# Mutating a minibinder against a T9SS type A sorting domain

The target is a T9SS type A sorting domain-containing protein from Flavobacteriaceae.

Target sequence: MKILYLTAFLLVSLWSYGQEKPTAETGPSQEIPNFKLYPNPAYSDVVYITSDYNDTKIITVYDVLGEVVLRDRISTNSLNISRLVPGVYVLQVKERHKSMTRKLVVK

Starting binder: GPESEEERRAREYMERHGPELIDEFDPEDSPEIRELREDAARRKGRPVRALAGRYRYRDPETGREEVALGLILFDDEGPLALFWFPAPEDQ

Predicted complex (target, then binder):
Amino acid sequence: MKILYLTAFLLVSLWSYGQEKPTAETGPSQEIPNFKLYPNPAYSDVVYITSDYNDTKIITVYDVLGEVVLRDRISTNSLNISRLVPGVYVLQVKERHKSMTRKLVVK
Amino acid sequence: GPESEEERRAREYMERHGPELIDEFDPEDSPEIRELREDAARRKGRPVRALAGRYRYRDPETGREEVALGLILFDDEGPLALFWFPAPEDQ
């Protein structure tokens, strides 16, 4: 039953030029040079994100179901993750119009 | 065996919204992807499945062709999330 409704929804979206999508979607990465995220796994409230640009970064963290669980803008290299419960996450970083996506494991 | 309807729909979503597919691989052969899927199943309280593949795209700033790992997670209700990771340099 649900599959029939999803199929109909997708067809209507194509007809209207609408989009459909999972709960969240990251785009393909556009390399950030020498990008590093550490420690991973993370055991404390802070992780570090560095790159050759070493510039302001826009951070979005998703849980594995695609819900955004943290957004931040950092001008240093440290990201406060104290609100993340232990689990597996997907971290997206945007810096100078480029992006990088990594798995983040919080212990 | 034949692909389920949910699996087909997830694959079509990736193909419609992603770069060119190079190949697919069994997501269960990757411990890292398995970890993502298992965490998703714990959060949902029901089984979550995955499709994984390597995709070619062209970086619009450099013009170079790059390879990305595309991962879609889905369950019996449909797609949950689509993630793109840098392909390991394996690359």
């Amino acid at each position: 039953m649900k599959i029939l409704y999803l199929t109909a929804f997708l067809l209507v979206s194509l007809w209207s030029y609408g989009q459909e999508k999972p709960t969240a979607e990251t785009g393909p990465s556009q390399e950030i040079p020498n990008f590093k995220l550490y420690p991973n796994p993370a055991y404390s409230d802070v992780v570090y994100i560095t790159s050759d640009y070493n510039d302001t970064k826009i951070i979005t963290v998703y849980d594995v179901l695609g819900e955004v669980v943290l957004r931040d803008r950092i001008s240093t290299n440290s990201l406060n993750i104290s609100r993340l419960v232990p689990g597996v996450y997907v971290l997206q970083v945007k810096e100078r119009h480029k992006s990088m996506t990594r798995k983040l494991v919080v212990k | 065996g034949p692909e389920s309807e949910e699996e087909r729909r997830a694959r079509e979503y990736m193909e419609r919204h992603g770069p060119e597919l190079i190949d697919e691989f069994d997501p269960e052969d990757s411990p890292e992807i398995r970890e993502l899927r298992e965490d998703a199943a714990r959060r949902k309280g029901r089984p979550v499945r995955a499709l994984a593949g390597r995709y070619r795209y062209r970086d619009p700033e450099t013009g170079r062709e790059e390879v990305a790992l595309g991962l879609i997670l889905f369950d019996d209700e449909g797609p949950l999330a689509l993630f793109w990771f840098p392909a390991p340099e394996d690359q």

All structures and binding effects here are computational predictions, with no experimental measurements behind them.

## The fourth strand and first helix

The first mutant is Arg9Leu/Phe83Thr. Binder Arg9, in the first helix, rests against target Leu6, while Phe83, in the fourth strand, contacts target Tyr62, Val64 and Val90. Predicted affinity falls sharply, and no reliable complex emerges. Threonine may be too small for that hydrophobic patch, though either mutation could be responsible.

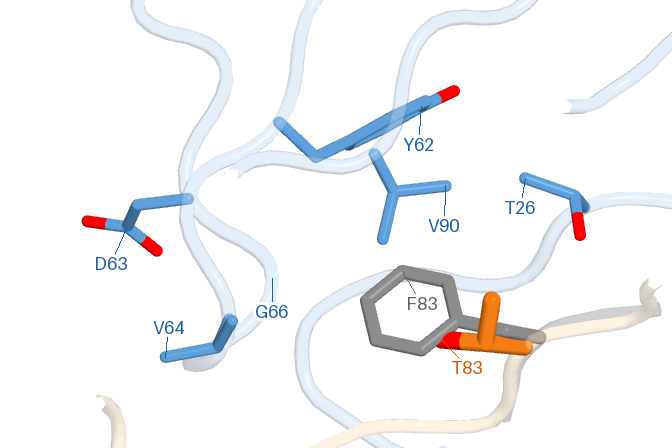
Phe83Thr overlaid on the starting pose near target Tyr62, Val64 and Val90, with the old side chain gray, the new one orange and target residues blue. Throughout, dashed lines are the polar contacts of just the one model drawn; the description keeps to bonds found in a majority of the models.

Tyr13Phe/Phe85Ala changes a helix residue with no steady contact and a strand residue lying against target Val90 and Thr101. This is expected to hurt badly. The binder's placement becomes uncertain, plausibly because alanine leaves the ring's space empty.

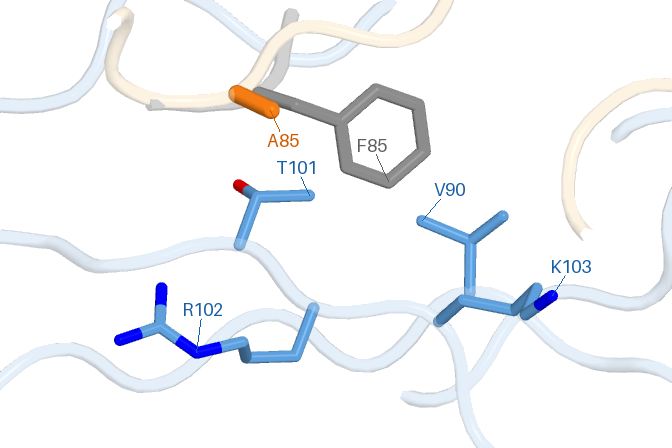
Phe85Ala overlaid on the starting pose near target Val90 and Thr101.

Trp84Gln/Phe85Glu replaces that ring together with its neighbor, which lies along target Thr26, Gly27 and Pro28 and hydrogen-bonds to Thr26 through its backbone. The mutant is predicted to bind far worse, with no dependable pose. Two polar side chains probably cannot replace the aromatic packing.

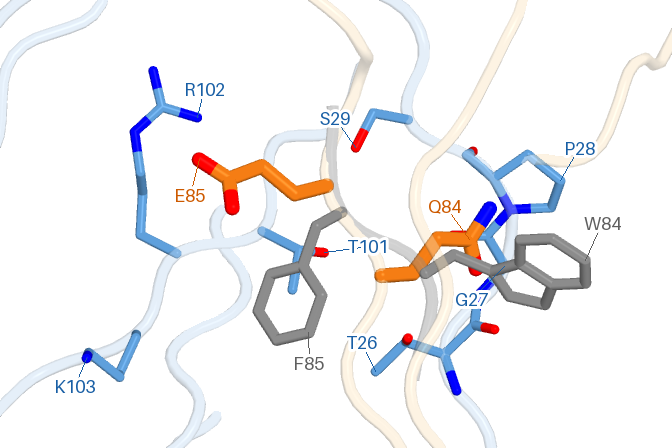
Trp84Gln/Phe85Glu overlaid on the starting pose near target Thr26, Pro28 and Thr101.

In Glu6Gln/Leu80Lys, binder Glu6 has no steady partner and Leu80 only grazes target Pro22, Thr23 and Leu65. Predicted affinity is essentially unchanged, so the starting design remains the baseline. The pose shifts, Lys80 brushes target Leu65 and Gly66, and binder Asp39 gains a hydrogen bond to the target's Val88 backbone. Both mutated sites seem peripheral here.

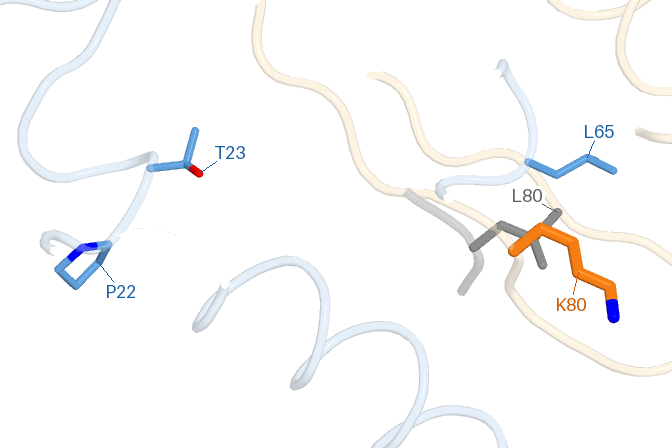
Leu80Lys near target Pro22, Thr23 and Leu65.

## The helices and the loop before the fourth strand

Glu6Ala/Arg9Gln/Arg43Lys alters the free Glu6, the arginine on target Leu6, and a second-helix arginine against target Asp63 and Leu65. It is predicted to bind about as well and is not kept. In a shifted pose, Gln9 has no steady partner, Lys43 retains only Leu65, and binder Leu36 leaves target Val64. New contacts from binder Tyr13 and Pro79 to target Glu25 and Glu20, respectively, may compensate.

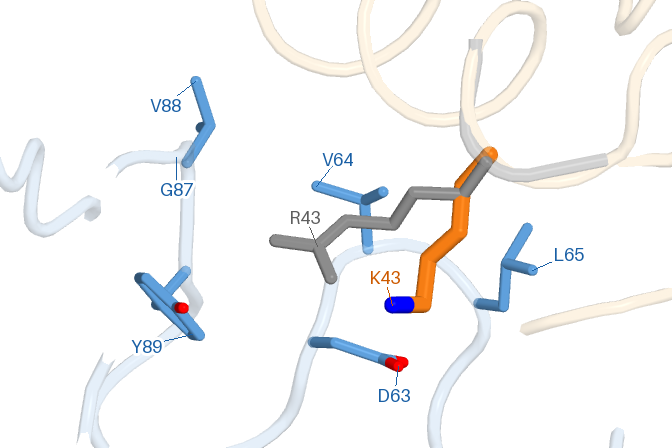
Arg43Lys near target Asp63 and Leu65.

Arg9His alone changes the residue touching target Leu6. Predicted affinity drops steeply, and the complex is no longer well defined. The contacts do not explain this, since the previous mutant gave up Leu6 harmlessly.

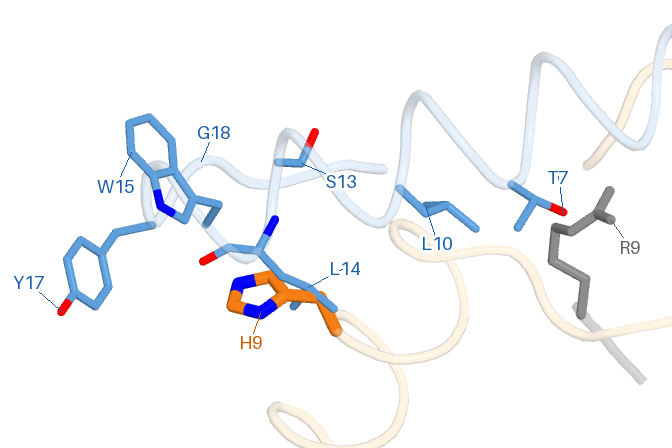
Arg9His overlaid on the starting pose near target Thr7, Leu10 and Leu14.

Asp39Ser/Glu77Gly removes two binder carboxylates, one against target Val64 and Val88, the other in a loop without steady contacts. The pair is expected to help and becomes the baseline. Ser39 keeps both valines and Gly77 approaches target Gln19. The pose shifts, bringing binder Tyr13 onto target Glu25 while Leu36 and Phe83 lose target Val64. Glycine's flexibility may let the loop settle, but the two effects cannot be separated.

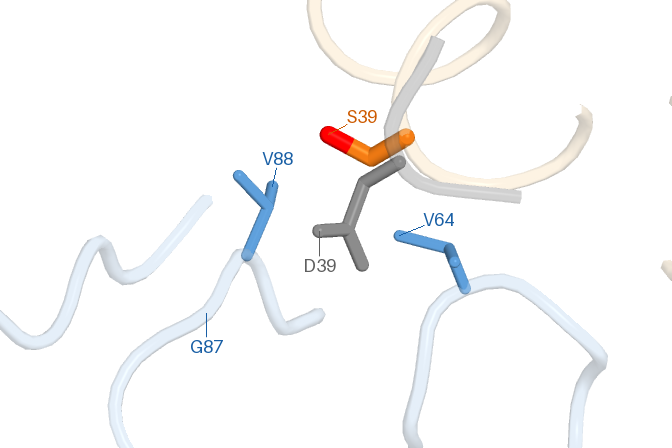
Asp39Ser near target Val64 and Val88.

On this baseline, where binder Arg9 forms a salt bridge with target Glu20, the next mutant is Arg9His. Predicted affinity rises, and the histidine is carried forward. It lightly touches target Gln19 and Glu20, and binder Phe83 regains target Val64. The opposite outcomes of one substitution suggest that position 9 depends on the surrounding pose.

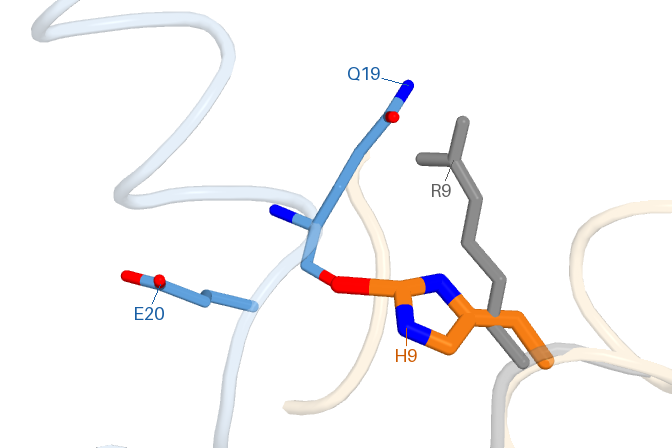
Arg9His near target Gln19 and Glu20.

## Along the target's N-terminal loop

Tyr13Phe/Gly77Asp/Trp84Phe alters three contacts with this loop. Binder Tyr13 lies on target Lys21, Pro22 and Glu25, hydrogen-bonding to the last; Gly77 pairs backbones with target Gln19; and Trp84 covers target Thr26 to Pro28. The mutant is predicted to bind much worse and has no reliable placement. The missing hydroxyl, less flexible loop and smaller ring could each contribute.

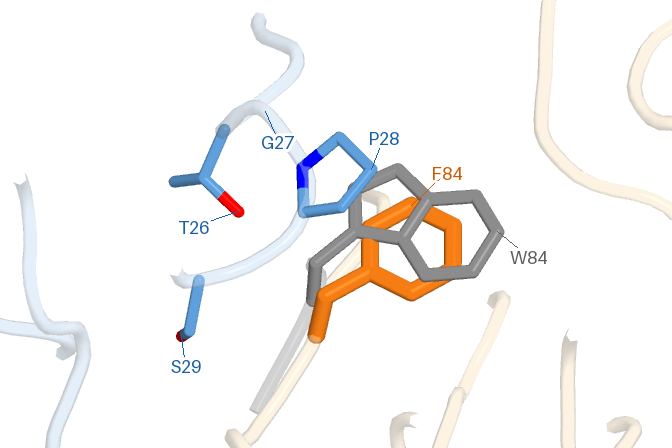
Trp84Phe overlaid on the baseline pose near target Thr26, Gly27 and Pro28.

In Glu32Arg/Leu82Trp, binder Glu32 touches target Lys103, while Leu82 contacts target Pro22 and Glu25 and pairs backbones with Ala24 and Thr26. Predicted affinity falls a long way, leaving the pose unresolved. Arginine may repel the lysine, or tryptophan may crowd the backbone pairing.

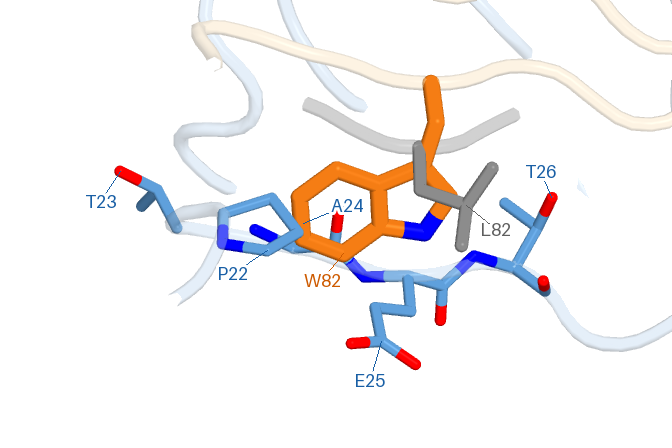
Leu82Trp overlaid on the baseline pose near target Pro22 to Thr26.

## The second helix

Ser39Glu/Arg43Lys changes the serine on target Val64 and Val88 and the arginine that now touches target Leu65 and forms a salt bridge with Asp63. It is predicted to bind better and becomes the baseline. Both positions keep their neighbors, although the salt bridge goes. Binder Phe83 gains target Thr26 and Pro86 gains target Met100, so the benefit may come from better seating of the strand.

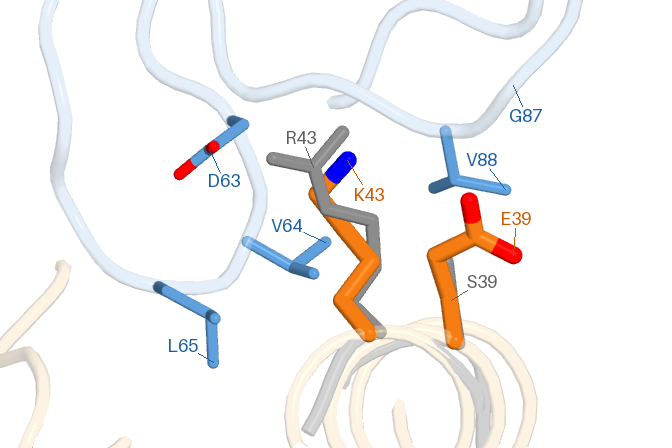
Ser39Glu/Arg43Lys near target Asp63, Val64, Leu65 and Val88.

Glu32Asp/Glu35Asn shortens two binder residues at target Lys103; Glu35 supplies the salt bridge and also touches target Val88. Predicted affinity holds steady, and the baseline stays. Asp32 takes over the salt bridge while Asn35 hydrogen-bonds to the lysine, suggesting that either position can supply the charge.

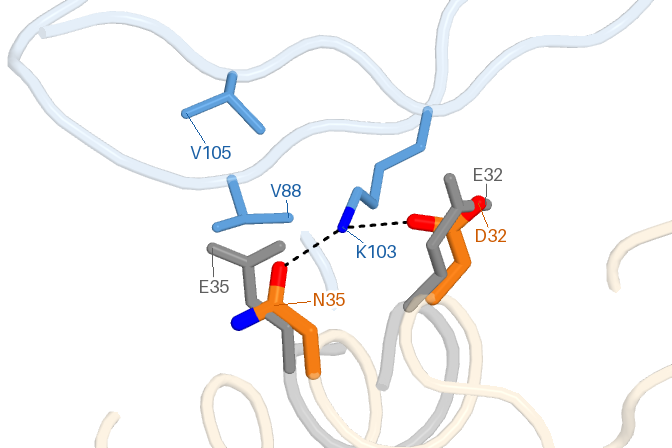
Glu32Asp/Glu35Asn near target Val88 and Lys103.

## The ends of the fourth strand

Pro79Tyr/Leu80Tyr replaces a loop proline resting on target Pro22 and a leucine that pairs backbones with target Thr23. This is expected to hurt considerably. Tyr79 only skims target Gln19, while Tyr80 pairs with Ala24 instead and reaches target Val64 and Leu65. Binder Lys43 loses target Asp63 and Phe83 loses Val64, so the bulky rings may be pulling the strand out of register.

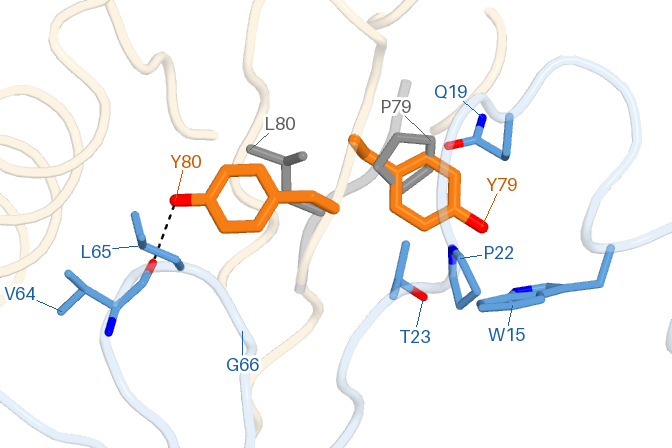
Pro79Tyr/Leu80Tyr near target Gln19, Pro22, Thr23 and Leu65.

Glu61Lys/Pro86Tyr changes a binder loop residue salt-bridged to target Lys98 and the proline against target Met100. Predicted affinity falls heavily, with no convincing complex. Charge repulsion and crowding at the strand's end are both plausible.

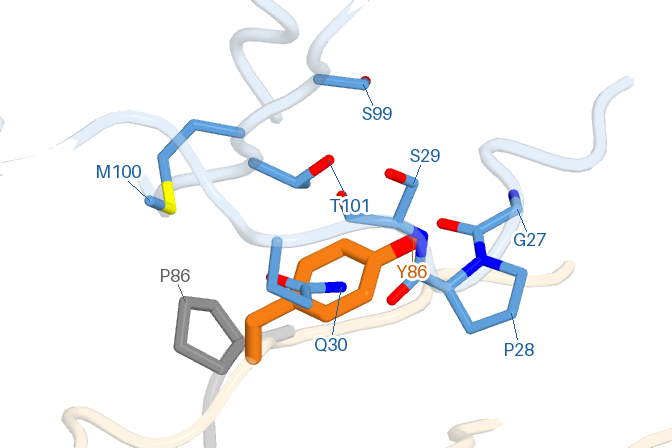
Pro86Tyr overlaid on the baseline pose near target Ser29 and Met100.

## The flanks and center of the interface

In His17Arg/Phe25Ile/Ala81Thr, binder His17 grazes target Glu25, Phe25 has no steady contact, and Ala81 sits loosely between target Pro22, Ala24 and the Val64–Gly66 loop. The mutant is predicted to bind better, and all three mutations are kept. Arg17 forms a salt bridge with Glu25, Thr81 hydrogen-bonds to the target's Val64 backbone and touches Leu65, and Ile25 stays out of the interface. Turning loose contacts into specific polar ones probably accounts for the gain.

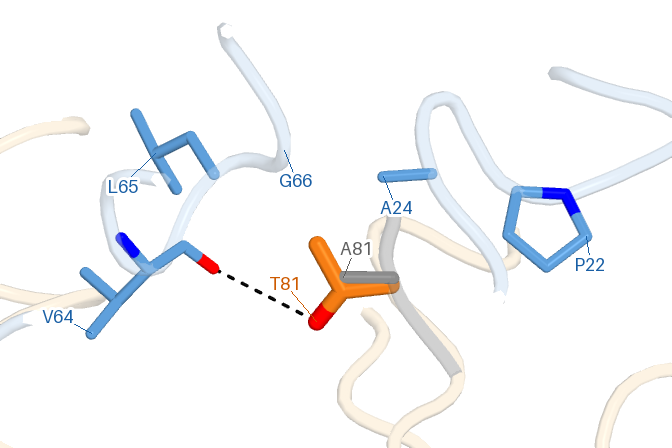
Ala81Thr near target Val64 and Leu65.

Lys44Met/Phe85Pro alters the binder lysine on target Leu65 and the ring on target Val90, Thr101 and Arg102. It is predicted to bind far worse and finds no trustworthy pose. Proline removes the aromatic surface and may distort the strand, though methionine's share is unknown.

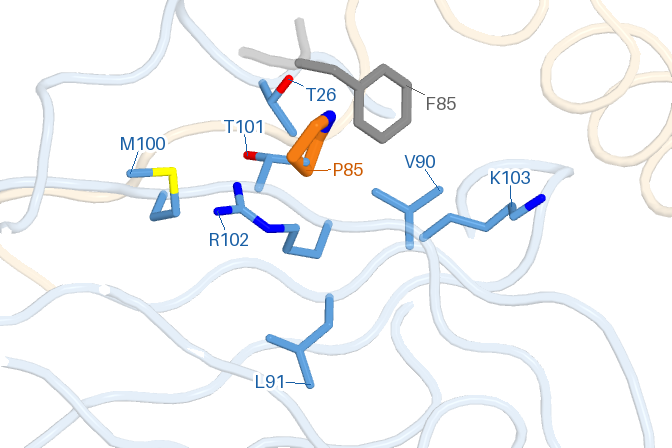
Phe85Pro overlaid on the baseline pose near target Val90, Thr101 and Arg102.

Arg17Met replaces only the binder's salt-bridge partner for target Glu25. Predicted affinity falls. Met17 makes no steady contact, and although binder Arg16 picks up the bridge, it apparently compensates incompletely. This supports a real contribution from Arg17.

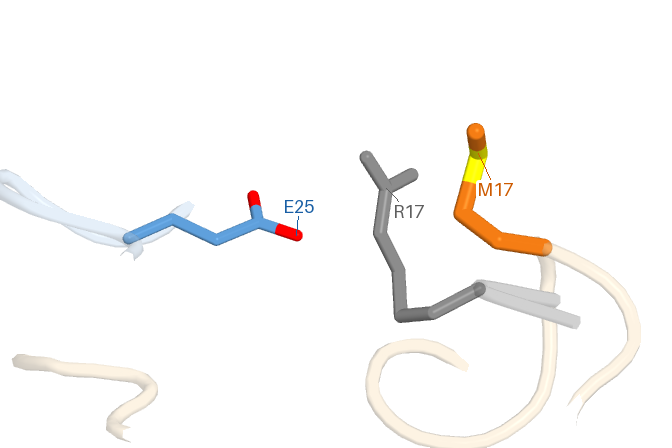
Arg17Met near target Glu25.

Glu32Lys/Glu39Gln changes a binder glutamate just touching target Lys103 and another that lies on target Val64 and Val88, hydrogen-bonding to the latter's backbone. A large loss of affinity is predicted, with no settled pose. As with Glu32Arg, a positive charge near Lys103 is suspect, but neither substitution was tested alone.

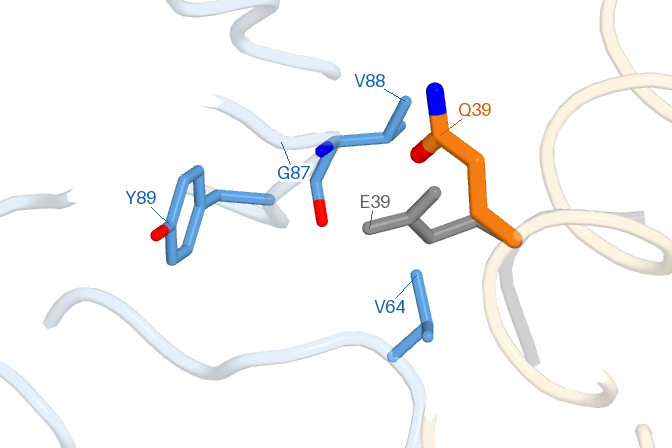
Glu39Gln overlaid on the baseline pose near target Val64 and Val88.

Lys43Asn/Phe83Gln replaces the binder lysine against target Asp63 and Leu65 and the ring against target Thr26, Tyr62 and Val90. It is expected to hurt severely, and the binder cannot be placed reliably. Glutamine probably suits the hydrophobic patch poorly, and asparagine may be too short to reach the loop.

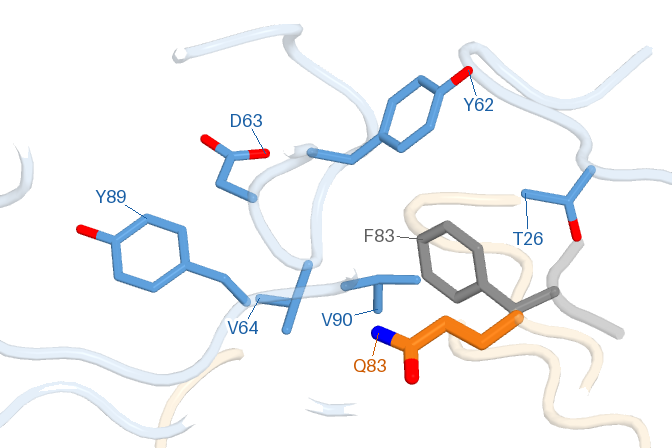
Lys43Asn/Phe83Gln overlaid on the baseline pose near target Tyr62, Asp63 and Val90.

## What this target wants

The best design carries Arg9His/His17Arg/Phe25Ile/Asp39Glu/Arg43Lys/Glu77Gly/Ala81Thr. It is predicted to bind far better than the start, through a confidently modelled interface.

Final binder: GPESEEERHAREYMERRGPELIDEIDPEDSPEIRELREEAARKKGRPVRALAGRYRYRDPETGREEVALGLILFDDGGPLTLFWFPAPEDQ

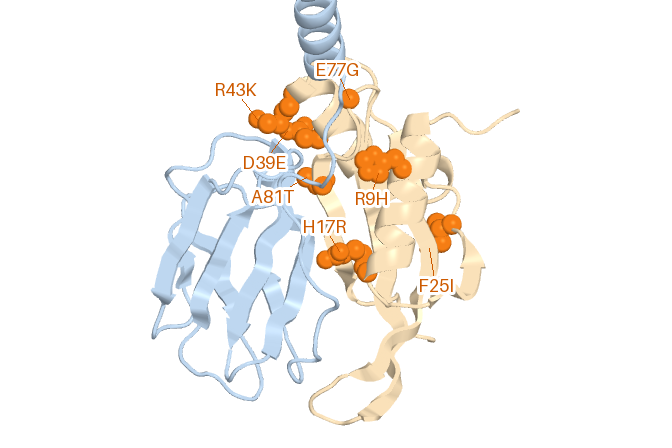
The final complex, with the target pale blue, the binder pale orange and side chains that differ from the start as orange spheres.

The predictions favor a binder strand that pairs with the target's N-terminal loop. Binder Leu80, Leu82 and Trp84 make backbone hydrogen bonds along target Thr23 to Thr26, and Gly77 adds one to Gln19. Aromatic side chains appear to anchor that strand: Phe83 on target Tyr62 and Val90, Trp84 on Gly27 and Pro28, and Phe85 on Val90, Thr101 and Arg102. A small hydrogen-bonding residue, Thr81, reaches the target's Val64 backbone.

From the first helix, the predictions favor Arg17 and Tyr13 at target Glu25, with His9 near Glu20 only in a suitable pose. The second helix should offer an acid to target Lys103 and cover Val64, Leu65 and Val88, as the long side chains of binder Leu36, Glu39, Lys43 and Lys44 do together.

They disfavor shrinking the binder's aromatics at 83 to 85 or making them polar, adding bulky rings at 79, 80, 82 or 86, and placing positive charge at 32 or 61, near target lysines. Those warnings come from combined mutations, so each position's individual share remains uncertain.